Antibody Fv design against a Streptococcus constellatus cyclophilin-like domain-containing protein

Target sequence, possibly one domain of the protein: MQLTINGQIITVDWADNPTVTALYNQVKNQPIEIKVRDYASMEKVGKLPETLPSSNEQISTDAGDITLYNGRDLAFYYNPNNYSLTPIGKIQGMSKDEIRRLLTSQKEMTVRFSSTD

Starting Fv, with each chain numbered sequentially: VH: DVQLQESGPSLVKPSQTLSLTCSVTGDSVSSDYWSWIRKFPGNRLEYMGYVNYGGGTYYNPSLKSRISITRDTSKNQYYLDLNSVTTEDTATYYCANMYNFYWGQGTLVTVSA VL: DIVLTQSPATLSVTPGNSVSLSCRASQSIQYLLHWYQQKSHESPRLLIKYADELESGIPSRFRGRGRGTRFRLSINSVETEDFGMYFCQQGYGGPLTFGGGTKLEIK

Predicted starting complex, target first:
């Protein structure tokens, strides 16, 4: 499964849970593209087109964490937080400062999940 | 409509703990971010910290050894405790939701012998 | 901490004239800057979020602009209800911080 943010390919360490499996199965059928905007100066947030099953954990998020809230609110973190959330993945190959600069580069950003196959 | 209301003592003696309550109506303290902010004489504003919907907290490093923010979801309230106060802690204290930009009316707390 | 420096500290204006208030950040904060108005004995009121987004219910005579380290709040044709304190606030990093304020007063 591939993630792009404003067309930039982002390397992700995907979480191992039923939620990510459900996301992958949807993306296998059709790519998911959503708009994301700032929330609480902590994260970029957008809604998935369909609700996924929740696999909530008590987690401390930081820049690079990707999470799901209430099965539908997808979040890309650029500042630290501490939540009961479903982990989706963690951005790899970028520093926390690079992630913050990326995720605050525009007010509205387009994220796209697609099949690698 | 979301409403926030501060309550607590208006006068606290030096070295004591300043304790305030924010009562929230129209939303749940078990959701979102719930903050404390203070305004000093001379109009300087300072962000103190928050408690979030998971019970996690963030504290301004300038206060981290003295501050505690807690909540009671059954009463729909959240609290500020500031330990070991001095006259420099005299300020108007606001509870706030910085995410939706709601503010309480503010309560003046004077620290004086 | 990210320091926000507001200028001028006081701005005297005759109603009907236009003004511009400045906020400068000690480092780049992208667009993550918000503007508040606070009148005497009232709570702060959000005017502009994310540098240039007018908050619902705020008159269109208020306008925000800027990015990086330099931001401005403009008020076209100041009205008598506009006098009071104006604060900028950054949400980019570290503890949230506020500017020292600009007092807008009648000339």
């Amino acid at each position: 499964m591939q993630l792009t943010i404003n067309g930039q390919i982002i390397t992700v360490d995907w979480a191992d849970n039923p939620t990510v499996t459900a996301l992958y199965n949807q993306v296998k059928n059709q790519p998911i593209e959503i708009k994301v905007r700032d929330y609480a100066s902590m994260e970029k947030v957008g809604k998935l087109p369909e609700t996924l099953p929740s696999s909530n954990e008590q987690i401390s998020t930081d820049a690079g964490d990707i999470t799901l809230y209430n099965g539908r609110d997808l979040a890309f973190y650029y500042n630290p937080n501490n939540y009961s959330l479903t982990p989706i993945g963690k951005i790899q190959g970028m520093s926390k400062d690079e992630i913050r600069r990326l995720l605050t580069s525009q007010k509205e950003m387009t994220v796209r999940f697609s099949s690698t196959d | 409509d979301v409403q926030l209301q501060e309550s607590g003592p208006s006068l606290v003696k030096p070295s004591q703990t300043l304790s305030l309550t924010c009562s929230v109506t129209g939303d749940s303290v078990s959701s979102d971010y719930w903050s404390w902010i203070r305004k000093f004489p001379g109009n300087r504003l300072e962000y103190m910290g928050y408690v979030n919907y998971g019970g996690g907290t963030y504290y301004n490093p300038s206060l981290k050894s003295r501050i505690s923010i807690t909540r009671d979801t059954s009463k729909n309230q959240y609290y500020l405790d500031l330990n070991s106060v001095t006259t420099e802690d005299t300020a108007t204290y606001y509870c706030a939701n910085m995410y939706n930009f709601y503010w309480g009316q503010g309560t003046l707390v004077t620290v004086s012998a | 901490d990210i320091v926000l420096t507001q200028s001028p500290a006081t701005l005297s204006v005759t109603p009907g004239n236009s003004v511009s208030l400045s906020c400068r950040a000690s480092q780049s904060i992208q667009y993550l800057l918000h503007w508040y108005q606070q009148k005497s004995h009232e709570s702060p009121r959000l005017l502009i979020k994310y540098a240039d987004e007018l908050e619902s219910g705020i008159p269109s005579r208020f306008r925000g602009r800027g990015r990086g380290t330099r931001f401005r709040l403009s008020i076209n044709s100041v009205e008598t209800e506009d006098f009071g304190m104006y604060f900028c606030q950054q949400g980019y990093g570290g503890p949230l911080t506020f500017g020292g304020g600009t007092k807008l007063e009648i000339k």

Nothing here has been tested at the bench: all structures and effects on binding are model predictions.

1. Light-chain L32M, in CDR-L1, leaves predicted binding about the same. The leucine rests against target S41, Y78 and T104, while methionine reaches only S41 and Y78. The site appears to accept either hydrophobic side chain, and the starting design remains the baseline.

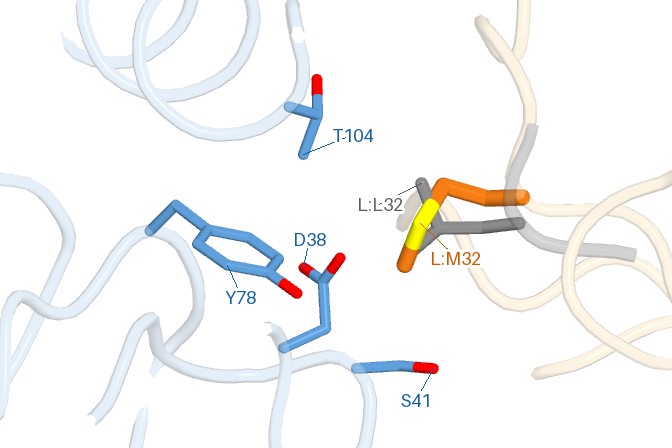
Light-chain L32M beside target S41, Y78 and T104, with the old side chain in gray, the new one in orange and target residues in blue. Here and below, any dashes link polar atoms that lie close in one sampled model; the discussion ignores those that don't recur across predictions.

2. Predicted binding is stronger with light-chain G93V, in CDR-L3. Glycine makes no lasting contact, whereas valine lies against target R100, probably covering the nonpolar stem of the arginine. Elsewhere, heavy-chain D32 gains a hydrogen bond to target Y39. This mutant becomes the baseline.

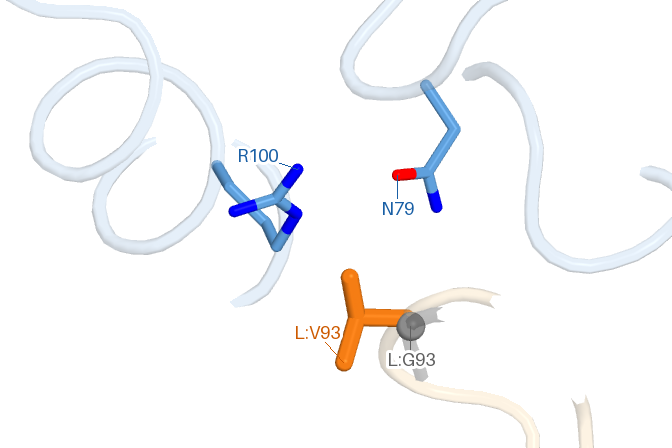
Light-chain G93V with target N79 and R100.

3. Light-chain Y31N, in CDR-L1, makes predicted binding much weaker. The tyrosine hydrogen-bonds to target D38, K44 and the Q106 backbone, and nestles among D38, T104, Q106 and K107. Asparagine is polar but probably too short to span these partners. The mutant cannot be placed on the target with confidence, and Y31 stays.

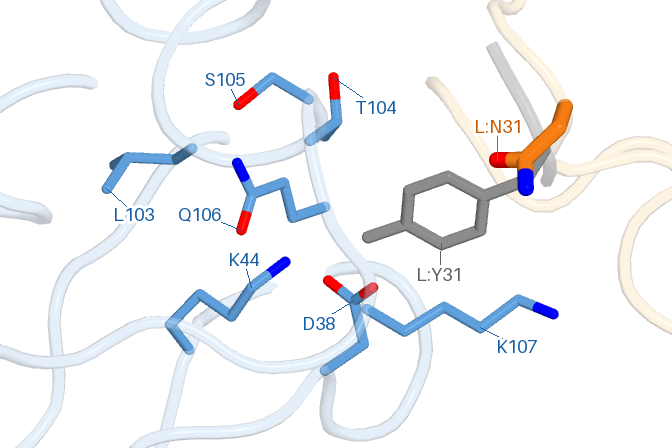
Light-chain Y31N with target D38, K44 and the stretch from L103 to K107.

4. With light-chain Y92D, in CDR-L3, predicted binding is far weaker. The tyrosine lies across target helix residues R100 and T104, and its backbone hydrogen-bonds to N79. Aspartate might seem a good partner for an arginine, but no reliable binding mode emerges, which suggests that the broad ring matters more than an opposite charge. The edit is dropped.

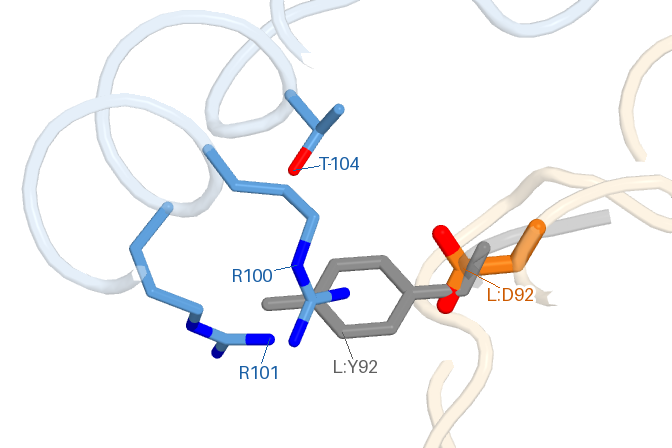
Light-chain Y92D with target R100, R101 and T104.

5. Heavy-chain Y33L, in CDR-H1, gives stronger predicted binding. The tyrosine touches target Y39, A40, M42 and N81 and hydrogen-bonds to N81, while leucine meets only M42. Leucine is a natural hydrophobic partner for methionine, but the reduced contacts do not explain the gain. The edit joins the baseline.

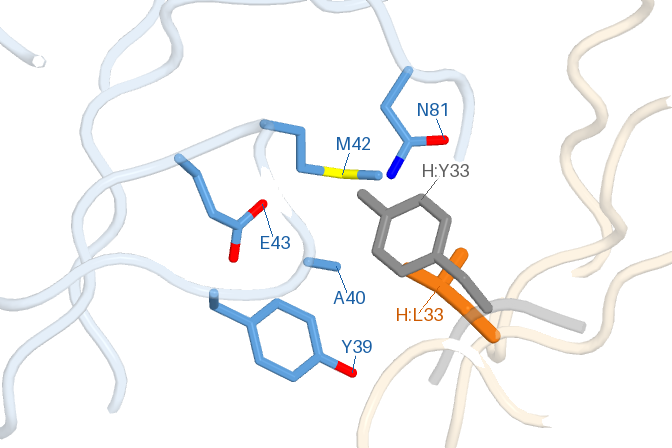
Heavy-chain Y33L with target Y39, A40, M42, E43 and N81.

6. Light-chain G91T, in CDR-L3, also strengthens predicted binding. Glycine hydrogen-bonds to target S41 through its backbone, and threonine makes that link with its side-chain hydroxyl. A small polar group suits the serine, and the branched residue may also steady the loop. T91 is carried forward.

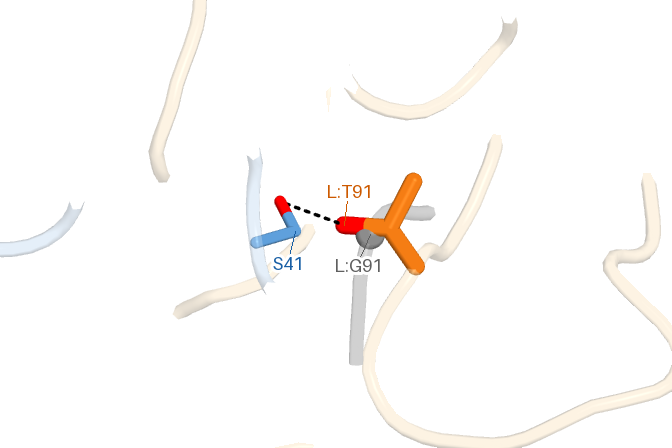
Light-chain G91T with target S41.

7. Predicted binding is weaker after light-chain E53R, in CDR-L2. The glutamate forms a salt bridge with target K107, while arginine finds no lasting partner. Losing the ion pair and bringing a positive charge near the lysine are the likely costs. The baseline keeps E53.

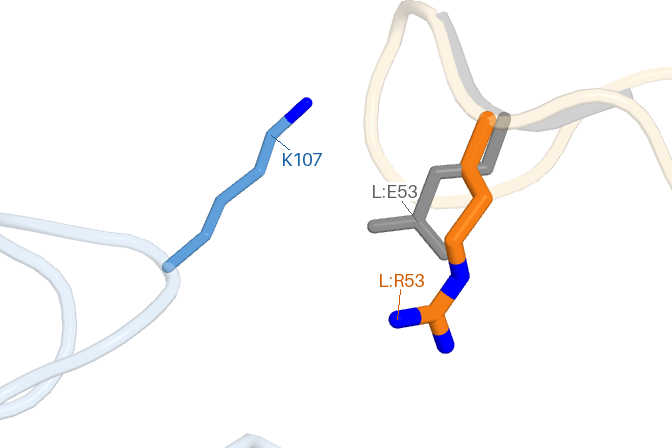
Light-chain E53R with target K107.

8. Heavy-chain N52G in CDR-H2 and light-chain G94W in CDR-L3 together yield stronger predicted binding. Neither old residue has a persistent contact in the baseline, and the new ones only graze the target, G52 at N81 and N82, and W94 at N79.

More changes around them: the heavy-chain G56 backbone now hydrogen-bonds to target N82, heavy-chain Y58 meets P80, and heavy-chain M98 meets M42. Removing the asparagine side chain may let CDR-H2 settle closer, but the two edits cannot be credited separately. Both enter the baseline.

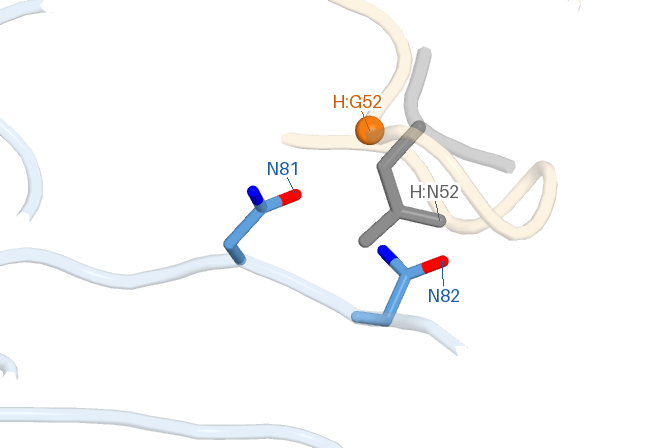
Heavy-chain N52G with target N81 and N82, with the old binder overlaid on the new pose.

9. Light-chain D52Y, in CDR-L2, leads to much weaker predicted binding. The aspartate forms a salt bridge with target K107, and tyrosine merely leans against that lysine. Light-chain Q30 also loses a hydrogen bond to target T104. An aromatic contact seems a poor substitute for charge pairing here, and D52 is retained.

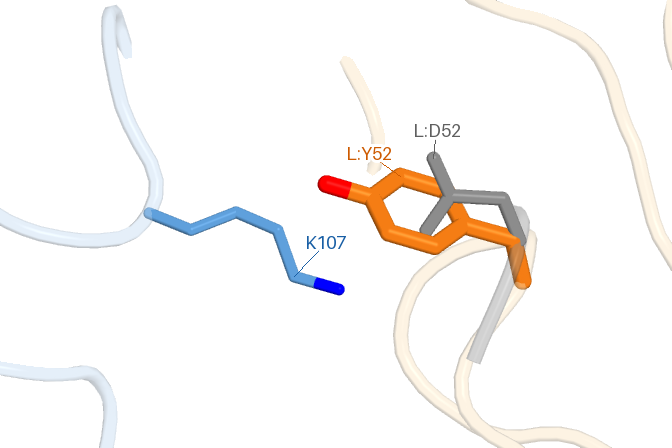
Light-chain D52Y with target K107.

10. Heavy-chain M98V, in CDR-H3, makes no clear difference to predicted binding. Methionine touches target M42, and the shorter valine has no regular contact. That contact looks dispensable, perhaps because other binder residues also cover M42. The baseline is unchanged.

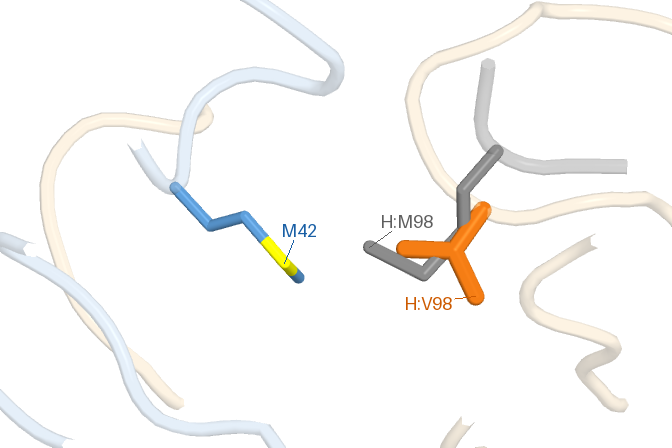
Heavy-chain M98V with target M42.

11. Predicted binding is far weaker with light-chain Y31L. Leucine still lies against target Q106 and K107, but gives up the tyrosine's hydrogen bonds to D38, K44 and the Q106 backbone. Light-chain Q30 loses its bond to target T104 and light-chain L32 parts from S41, although light-chain Y92 picks up contact with T104.

Taken with Y31N, this suggests that the site needs ring and hydroxyl together, since neither polarity nor hydrophobic bulk alone suffices. The baseline keeps the tyrosine.

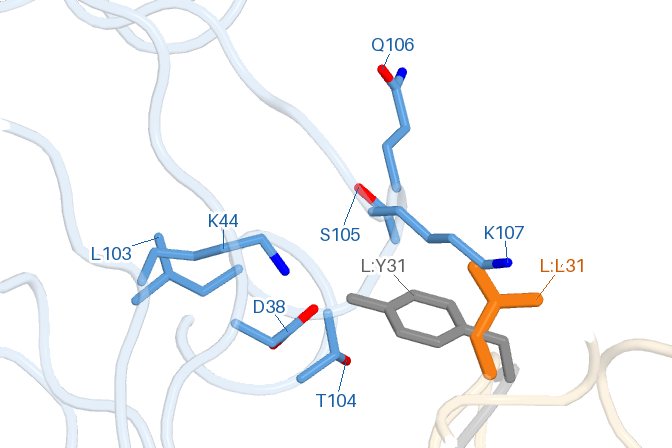
Light-chain Y31L with target D38, K44 and the stretch from L103 to K107.

12. Combining heavy-chain G54S in CDR-H2 with light-chain Y92A makes predicted binding much weaker. In the baseline, the G54 backbone hydrogen-bonds to target N82, while Y92 rests on target R100 and makes backbone hydrogen bonds to N79 and R100. The mutant has no dependable modelled position on the target.

Loss of the ring is a plausible cause given Y92D, but serine could also disturb the glycine-rich turn, and the effects are not separated. Neither edit is kept.

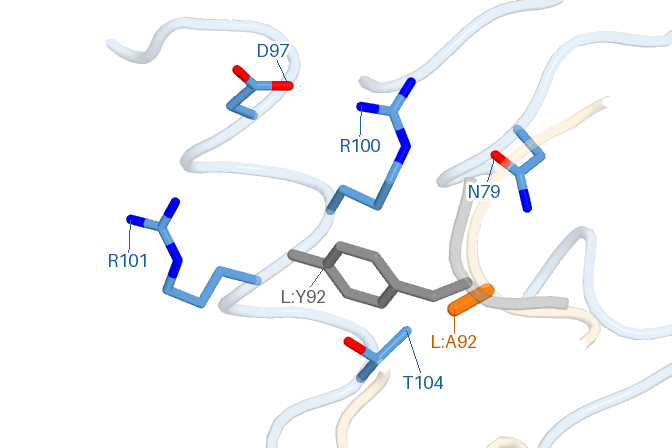
Light-chain Y92A with target N79, D97, R100, R101 and T104.

13. Light-chain Y92H likewise leaves predicted binding far weaker. Histidine touches target R100 and T104 and hydrogen-bonds to T104, but the backbone bonds to N79 and R100 disappear. Light-chain V93 loses contact with R100, and light-chain Q30 loses its bond to T104. Tyrosine's larger ring may hold CDR-L3 in register in a way that smaller residues do not. Y92 remains.

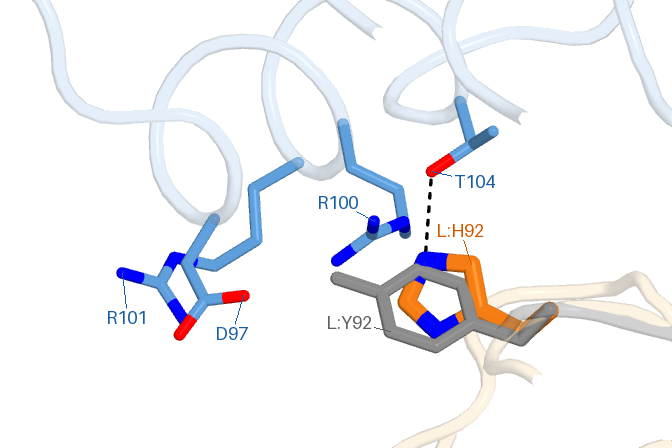
Light-chain Y92H with target D97, R100, R101 and T104.

14. Predicted binding is essentially unchanged by light-chain S28G, in CDR-L1. Neither serine nor glycine engages the target consistently, so the hydroxyl appears to contribute little. The baseline stays as it is.

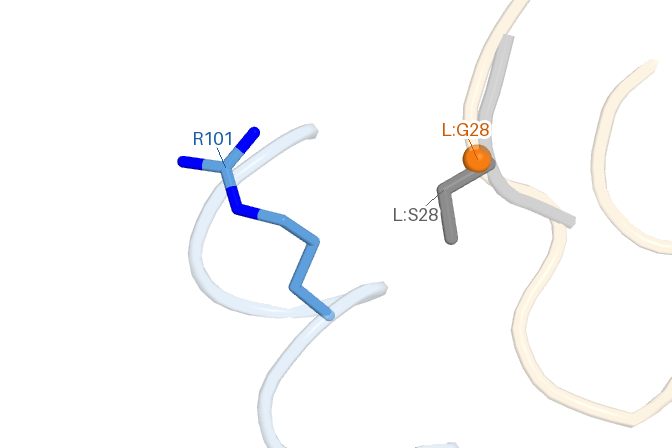
Light-chain S28G with target R101.

15. A mutant with heavy-chain D32N (CDR-H1) and T57I (CDR-H2), plus light-chain I29V (CDR-L1) and L96F (CDR-L3), has stronger predicted binding. None of the old residues is in steady contact in the baseline. N32 now brushes target Y39, I57 brushes N82, and V29 still has no partner.

The larger F96 reaches target M42 and N79, and an aromatic ring is well suited to methionine. Heavy-chain Y53 also gains contact and a hydrogen bond with target E43, and heavy-chain Y58 settles against N82. No single edit can be given the credit, and all four go into the baseline.

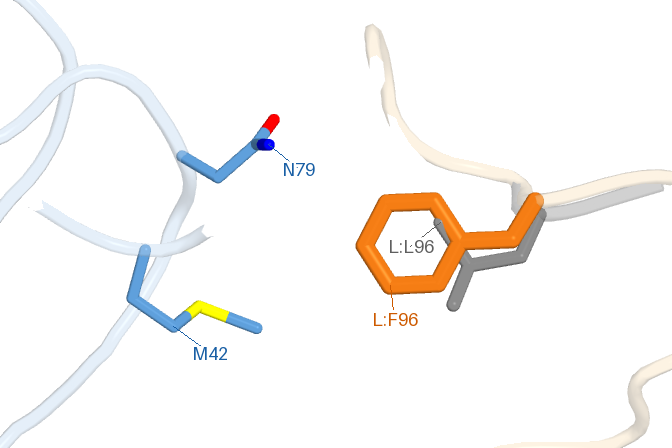
Light-chain L96F with target M42 and N79.

16. Heavy-chain G56F (CDR-H2) with light-chain D52N and E53P (CDR-L2) and T91S (CDR-L3) gives much weaker predicted binding. N52 and P53 only skim target K107, and the salt bridges are gone. F56 keeps the backbone bond to target N82 and adds side-chain contact there, while S91 preserves the bonds to S41 and N79. Light-chain Y50 gains a hydrogen bond to S41, but heavy-chain Y53 lets go of E43 and heavy-chain Y58 no longer lies against N82.

Loss of the acidic pair is the likeliest cause, in line with E53R and D52Y, though the other edits may contribute. The set is discarded.

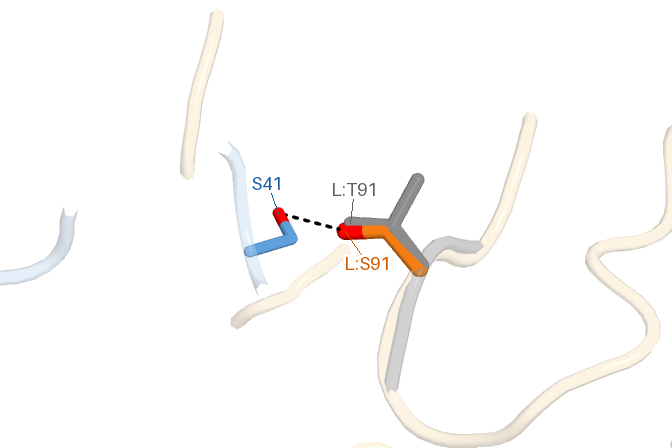
Light-chain T91S with target S41.

The best design is mutant 15, with a confidently modelled interface and far stronger predicted binding than the starting Fv. It carries heavy-chain D32N, Y33L, N52G and T57I, and light-chain I29V, G91T, G93V, G94W and L96F.

Final sequence: VH: DVQLQESGPSLVKPSQTLSLTCSVTGDSVSSNLWSWIRKFPGNRLEYMGYVGYGGGIYYNPSLKSRISITRDTSKNQYYLDLNSVTTEDTATYYCANMYNFYWGQGTLVTVSA VL: DIVLTQSPATLSVTPGNSVSLSCRASQSVQYLLHWYQQKSHESPRLLIKYADELESGIPSRFRGRGRGTRFRLSINSVETEDFGMYFCQQTYVWPFTFGGGTKLEIK

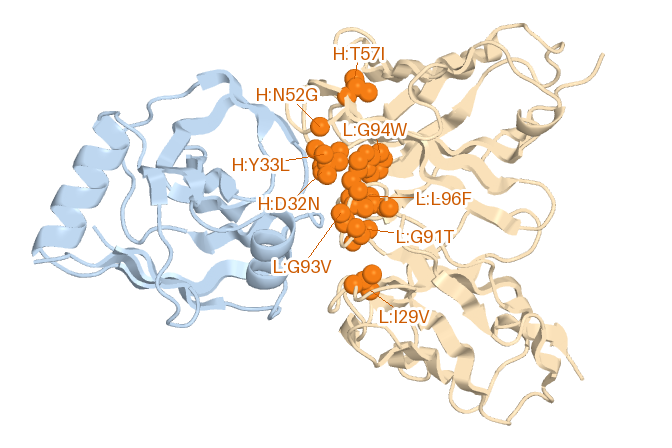
The final complex, with the target in pale blue, the binder in pale orange and side chains that differ from the start as orange spheres.

The predictions favor a binder anchored by light-chain tyrosines and acidic residues. Y31 supplies a ring and hydroxyl among target D38, K44, T104, Q106 and K107, Y92 covers target R100 and T104, and D52 and E53 pair with target K107. Nearby, the models prefer a small hydroxyl-bearing residue at light-chain 91 for target S41, and valine over glycine at light-chain 93 for R100.

Around target M42, the favored design places hydrophobic side chains, including heavy-chain L33 and light-chain F96. Its glycine-rich CDR-H2 offers backbone hydrogen bonds to target N82, flanked by heavy-chain Y53 and Y58. Support for F96 and this loop arrangement comes only from combined edits.

Light-chain 28 and 32 and heavy-chain 98 tolerate the substitutions tried. The predictions argue against smaller residues in place of light-chain Y31 or Y92, even where some contact survives, and against neutralizing or reversing the negative charges facing target K107.